Biochemist: The target is CutA, a divalent-cation tolerance protein, with this sequence: MSEYIIVLCTTNSKDSAKQIAKILVSGRFAACVNLVDKIDSIYSWKGEIVEDSEVLMIIKTQKALFENLKNKIEEIHPYETPEIISFDISEGSKPYLDWISENTRF

The starting design is a 74-residue minibinder: GEAERKRLEREARALAEEVMAKIERGELSDEEMMRLIDEGAKKFSLEIRDVYFEESFRRLEKWRRENGLSSSSR

The predicted pose of the binder on its target:
Amino acid sequence: MSEYIIVLCTTNSKDSAKQIAKILVSGRFAACVNLVDKIDSIYSWKGEIVEDSEVLMIIKTQKALFENLKNKIEEIHPYETPEIISFDISEGSKPYLDWISENTRF
Amino acid sequence: GEAERKRLEREARALAEEVMAKIERGELSDEEMMRLIDEGAKKFSLEIRDVYFEESFRRLEKWRRENGLSSSSR
Repeated sequence: MSEYIIVLCTTNSKDSAKQIAKILVSGRFAACVNLVDKIDSIYSWKGEIVEDSEVLMIIKTQKALFENLKNKIEEIHPYETPEIISFDISEGSKPYLDWISENTRF
Repeated sequence: GEAERKRLEREARALAEEVMAKIERGELSDEEMMRLIDEGAKKFSLEIRDVYFEESFRRLEKWRRENGLSSSSR
């Protein structure tokens, strides 16, 4: 079972993404957040295909922090039900994984 | 303005110091410490919370290091 995860979360603007990322990192909920601007989000809504422009946050943290991180995002995110999903980091270099631990809560 | 922001930043750093003093006096679990820090942050706008969090964790890490409580192997 992996101690480390990547969390994916989307938001509606670069400014929102930066604000969330800074809070997550400064509060030690996450070690790092990468921002990918201008992704296309395509989904079905009320029987129609919808296209939106969004920003993707790629968040690196410890698995044990997922619920705290999720709750913090929900507190500050512009969406009422933000997309917040995670998956395990199955392997990583030891120095990098150690760095994640050193820069997050416990 | 800029003067207002600097005043709020000073207030954030002062609160971080106050919260840290409470942590140092208590025998708090890690979870209780984090809740106390998080409750303090709610007093500030999101822009100022960065300053508060940075000061809080800087002080917490220093305190743990000085008391041999760090889980890090450094």

Where does it sit?

Structural biologist: On a site formed by CutA's helical residues Q19, K22, I23, S26, G27, K72, E75 and I76, and its loop residues R28, F29, R105 and F106. All structures and effects here are computed, and none is confirmed by experiment.

Biochemist: In binder helix 3, R49 forms a salt bridge with target E75 but lies near the like-charged K72. What does R49→M do?

Structural biologist: The modelled interaction gets much weaker, and the binder has no reliable placement. Losing the bridge probably costs more than easing the repulsion saves.

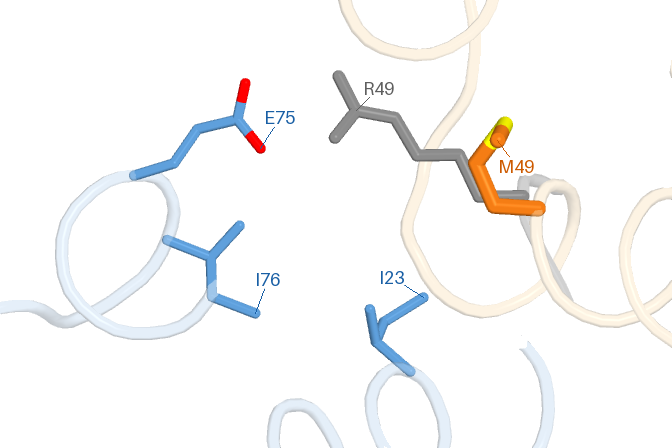
R49→M overlaid on the incumbent's pose, with the old side chain gray, the new one orange, and target I23, E75 and I76 blue. Each close-up shows one of several predicted models, with close polar atoms joined by dashes; a bond that most other predictions lack is treated as absent in the text.

Biochemist: Binder L46 rests on target Q19 and I76, and binder F57 on G27, R28 and R105. How about L46→F with F57→E?

Structural biologist: Predicted affinity decreases sharply, with no dependable pose. Crowding at 46 or loss of the ring at 57 could be responsible.

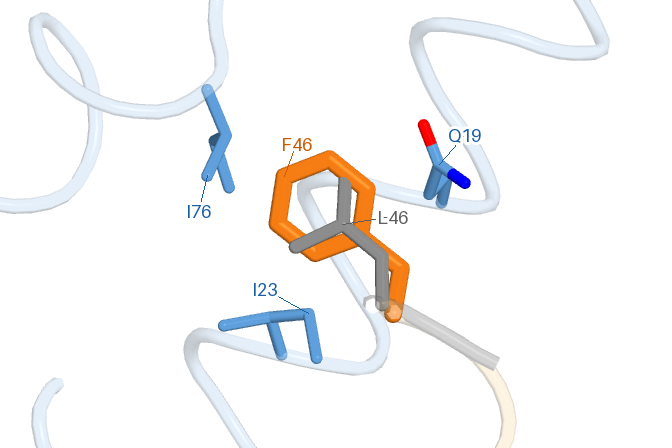
L46→F overlaid near target Q19, I23 and I76.

Biochemist: Binder D50, on helix 3, only grazes target K22, I23 and S26. What about D50→F?

Structural biologist: It is computed to be unfavorable, and the pose becomes uncertain. The ring may be too bulky so close to the target helix.

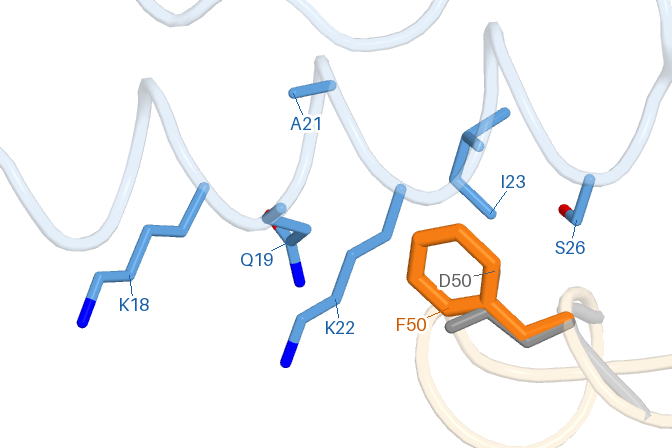
D50→F overlaid near target K22, I23 and S26.

Biochemist: Further along, binder E61 makes a salt bridge with target R28. And E61→Q?

Structural biologist: The modelled interaction gets far weaker, without a trustworthy pose. Glutamine is similar in size but neutral, which suggests that the charge matters.

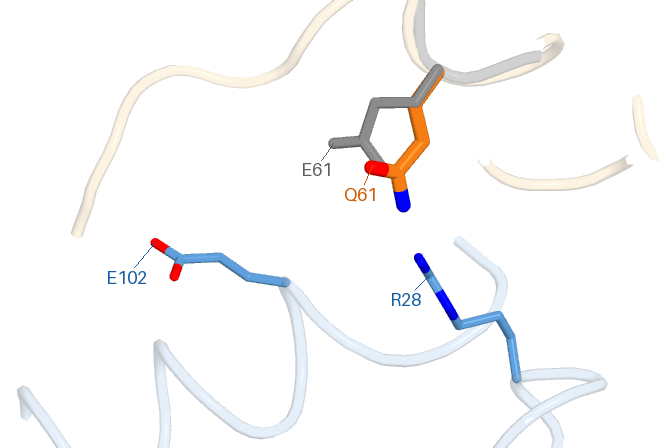
E61→Q overlaid near target R28 and E102.

Biochemist: Take binder F57 again, against target G27, R28 and R105. What does F57→Y give?

Structural biologist: A large decrease in predicted affinity, and no clear placement. The added hydroxyl may be hard to accommodate there.

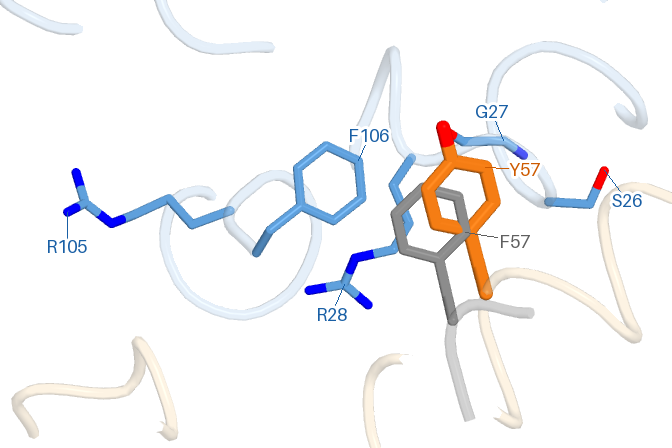
F57→Y with target G27, R28 and R105.

Biochemist: In binder helix 2, D30 touches target F106. How does D30→F fare?

Structural biologist: It is computed to be strongly unfavorable. No convincing pose emerges, so the contacts offer no explanation.

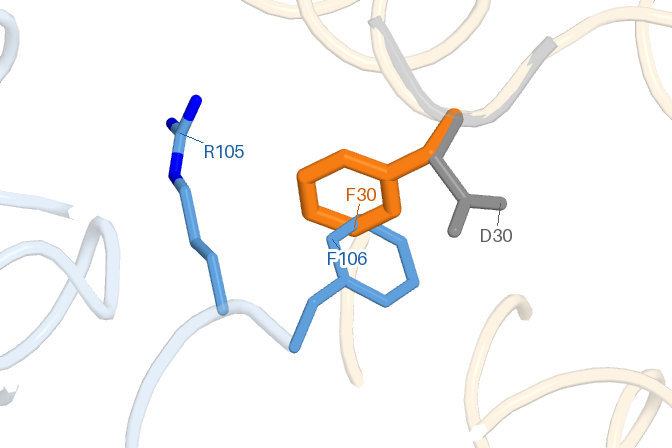
D30→F overlaid near target R105 and F106.

Biochemist: Binder L46 meets target Q19 and I76, while binder F53 covers S26, G27 and F29. What about L46→M with F53→L?

Structural biologist: Predicted affinity decreases greatly, and the placement is unresolved. Leucine may cover the surface at G27 less well than a flat ring, but neither mutation is isolated.

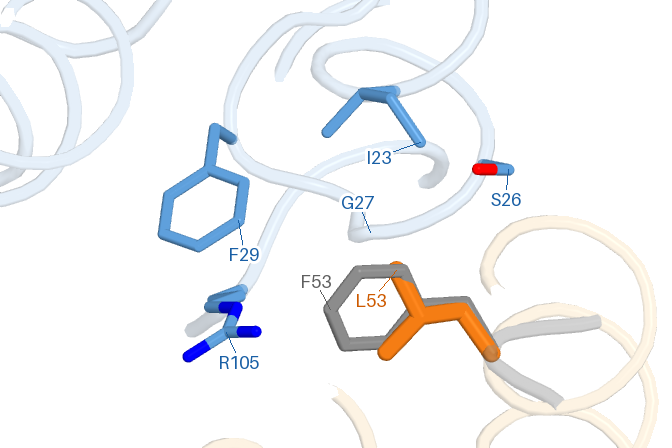
F53→L overlaid near target S26, G27 and F29.

Biochemist: Back at binder R49, beside target E75 and K72, what does R49→F do?

Structural biologist: The modelled interaction gets much weaker, with no settled pose. As with methionine, a hydrophobic side chain apparently cannot replace the bridge to E75.

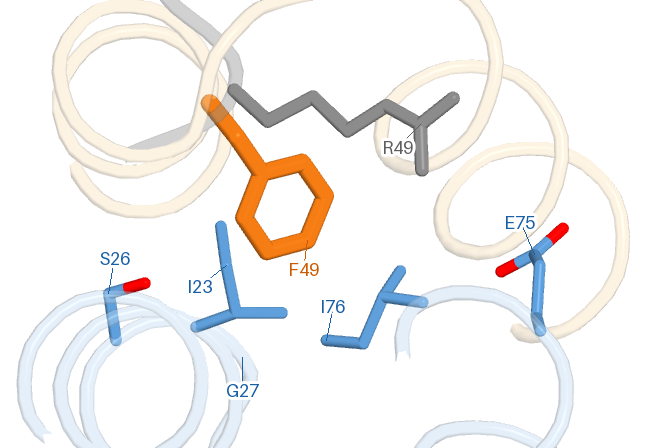
R49→F overlaid near target I23, E75 and I76.

Biochemist: And E61→S, at the binder's bridge to target R28?

Structural biologist: Predicted affinity decreases, and the pose is doubtful. Serine, like glutamine, lacks the negative charge that R28 seems to need.

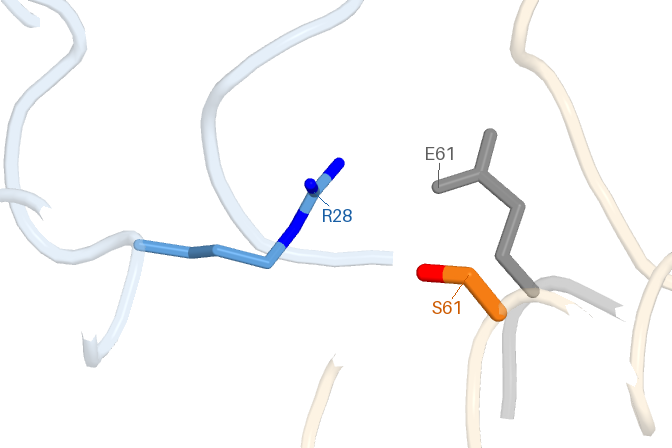
E61→S with target R28.

Biochemist: Binder M34, on helix 2, lies against target R105 and F106. What if M34→F comes with E61→D, opposite target R28?

Structural biologist: The modelled interaction gets much stronger, and this candidate becomes the incumbent. D61 keeps the salt bridge and F34 rests on R105, while binder positions 30 and 34 lose their packing against F106. The ring may suit arginine's flat face, or the shorter acid may hold its bridge with less flexibility. Their contributions can't be separated.

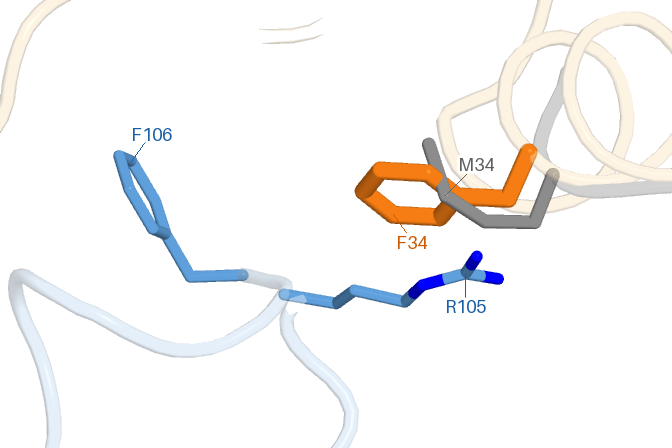
M34→F with target R105 and F106.

Biochemist: Now with F34 and D61 in place, consider L46→N and S73→Q. Binder L46 touches target Q19 and I76, and S73, in a binder loop, has no steady partner.

Structural biologist: The pair is computed to be unfavorable. N46 keeps both contacts and reaches target I23, while Q73 stays unengaged. A polar amide probably suits those two isoleucines less well than leucine does.

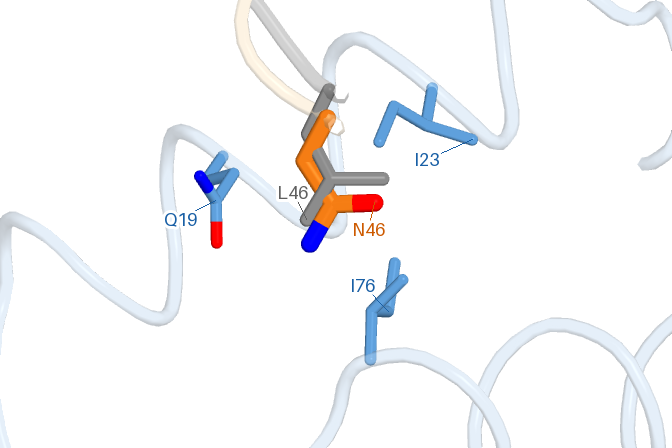
L46→N with target Q19, I23 and I76.

Biochemist: What of F57→Y with S71→F? Binder F57 still meets target G27, R28 and R105, and loop residue S71 makes no lasting contact.

Structural biologist: Predicted affinity decreases steeply. Y57 stays on G27 and R28 but now hydrogen bonds to R105, and F71 finds no partner. Target I23 gains contact with binder L46 and loses it with R49. Given the earlier tyrosine result, I suspect the hydroxyl, whose hydrogen bond may not repay the altered packing.

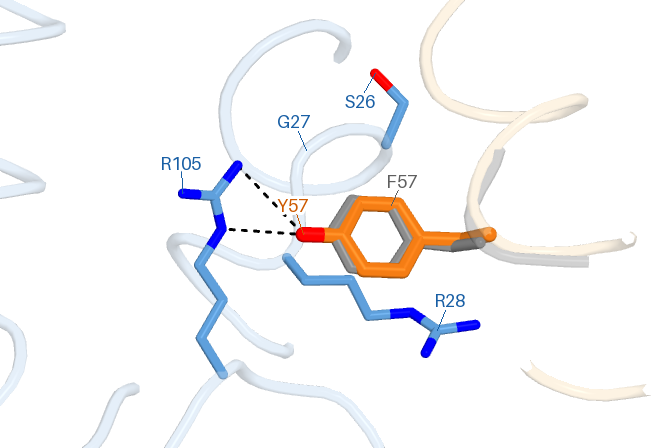
F57→Y with target S26, G27, R28 and R105.

Biochemist: And F57→I, facing those same target residues, G27, R28 and R105?

Structural biologist: The modelled interaction gets far weaker. I57 keeps G27 and R28 but loses R105, and the binder shifts, bringing its F53 against target I23 and F29. A phenyl ring seems to span this spot better than a short, branched side chain.

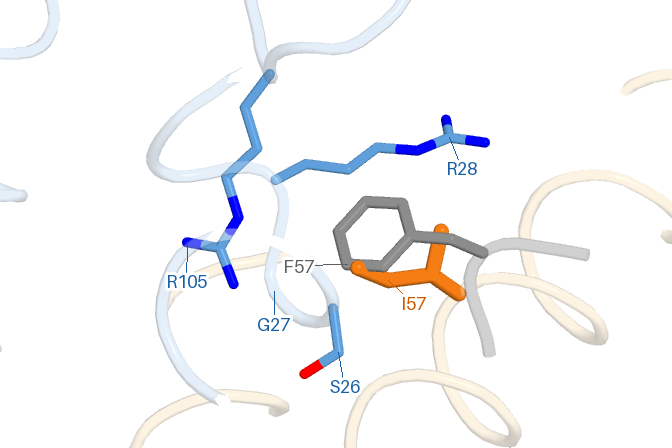
F57→I with target G27, R28 and R105.

Biochemist: In the incumbent, D30 only brushes target F106. What does D30→S do?

Structural biologist: Predicted affinity is essentially unchanged, so the incumbent stays. S30 hydrogen bonds to the backbone of F106, and binder F34 now touches that residue too, but these contacts bring no evident net gain.

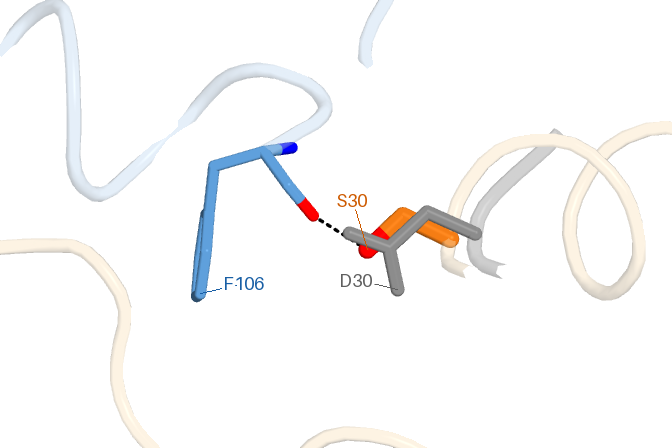
D30→S with target F106.

Biochemist: Binder F53 currently lies over target S26 and G27. How about F53→Y?

Structural biologist: Predicted affinity increases, and Y53 is carried forward. Its ring keeps the same partners, while binder L46 gains target I23 and binder D50 gains K22. The helix may seat better, though tyrosine's own contacts don't explain the gain.

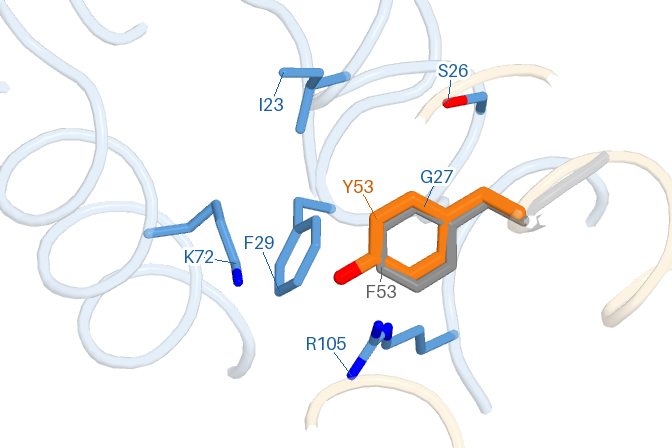
F53→Y with target I23, S26, G27 and F29.

Biochemist: On helix 2, binder F34 leans on target R105, and D38 forms a salt bridge with it. What about F34→K with D38→K?

Structural biologist: That candidate is computed to be highly unfavorable, with no reliable pose. Two lysines would plausibly repel R105, besides removing the ring and the bridge.

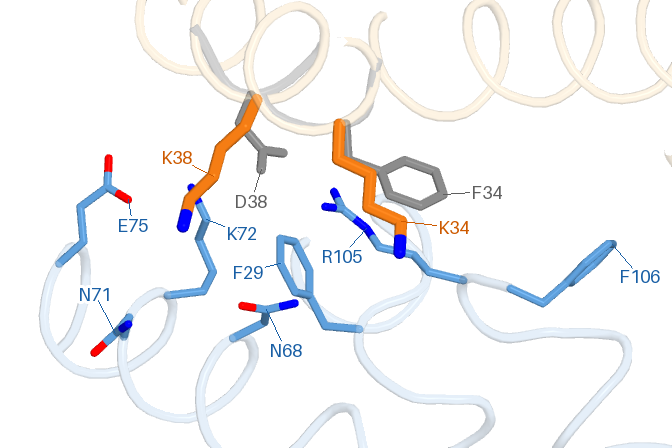
F34→K and D38→K overlaid near target F29, R105 and F106.

Biochemist: And D38→Q alone, at that bridge to target R105?

Structural biologist: The modelled interaction gets much weaker, and the placement is uncertain. Even a neutral replacement is costly with F34 retained, which points to the acid's charge.

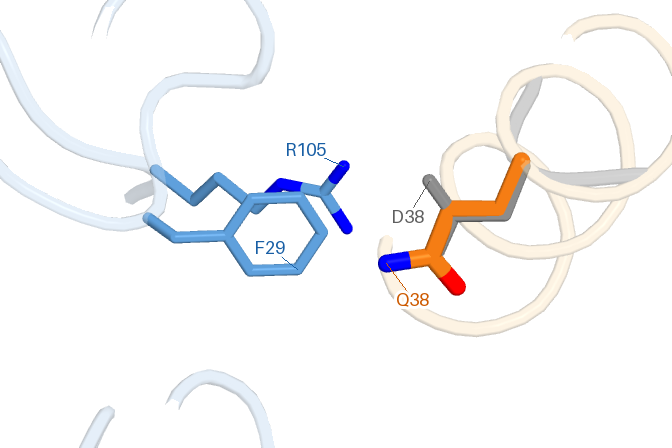
D38→Q overlaid near target F29 and R105.

Biochemist: Binder D50 now touches target K22. What does D50→V do?

Structural biologist: It is computed to be favorable, giving a new incumbent. V50 contacts both K22 and I23. Valine probably fits against the isoleucine and lysine's hydrocarbon stem without phenylalanine's bulk, although that ring was assessed in a different background.

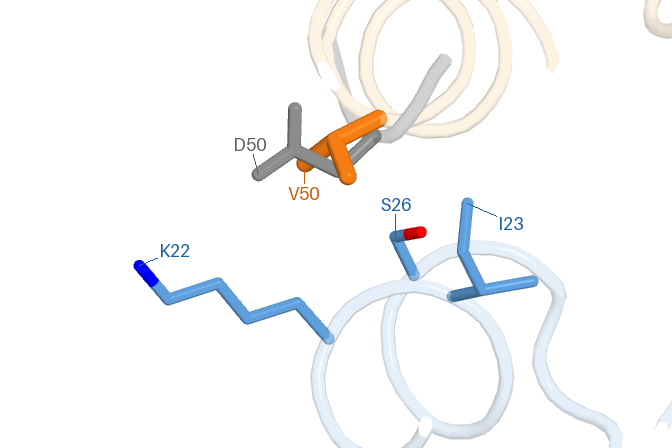
D50→V with target K22, I23 and S26.

Biochemist: Which candidate ranks highest overall?

Structural biologist: This one, carrying M34→F, D50→V, F53→Y and E61→D. Its interface is confidently modelled, and its predicted affinity is far above the starting design's. Its sequence is: GEAERKRLEREARALAEEVMAKIERGELSDEEMFRLIDEGAKKFSLEIRVVYYEESFRRLDKWRRENGLSSSSR

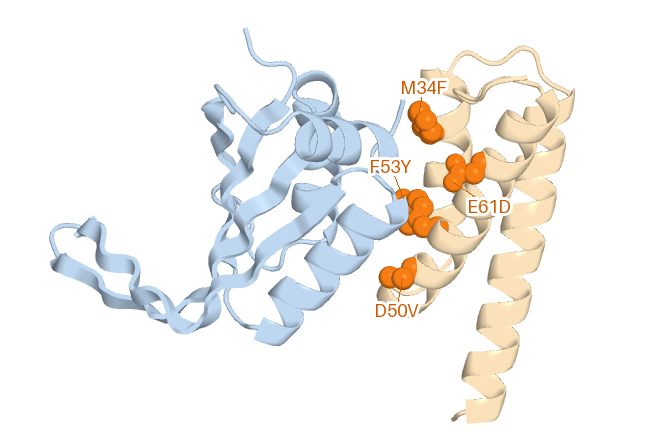
The final complex, with CutA pale blue, the binder pale orange, and side chains that differ from the start as orange spheres.

Biochemist: So what does CutA want from a binder?

Structural biologist: The predictions favor three salt bridges: binder D38 to target R105, binder R49 to E75, and an acid at binder position 61 to R28. Along helix 3, they favor leucine at 46 against Q19 and I76, a compact valine at 50 against K22 and I23, tyrosine at 53 over S26 and G27, and phenylalanine at 57 across G27, R28 and R105. Phenylalanine at 34, against R105, is supported only in combination with D61. Binder R64 hydrogen bonds to the backbone of target F106, but no candidate tests its importance.

They argue against removing any of those bridging charges, putting lysines beside R105, placing phenylalanine at 30 or 50, and probably making position 46 polar. The aromatic positions also differ from each other: the predictions welcome a hydroxyl at 53 but prefer the bare ring at 57.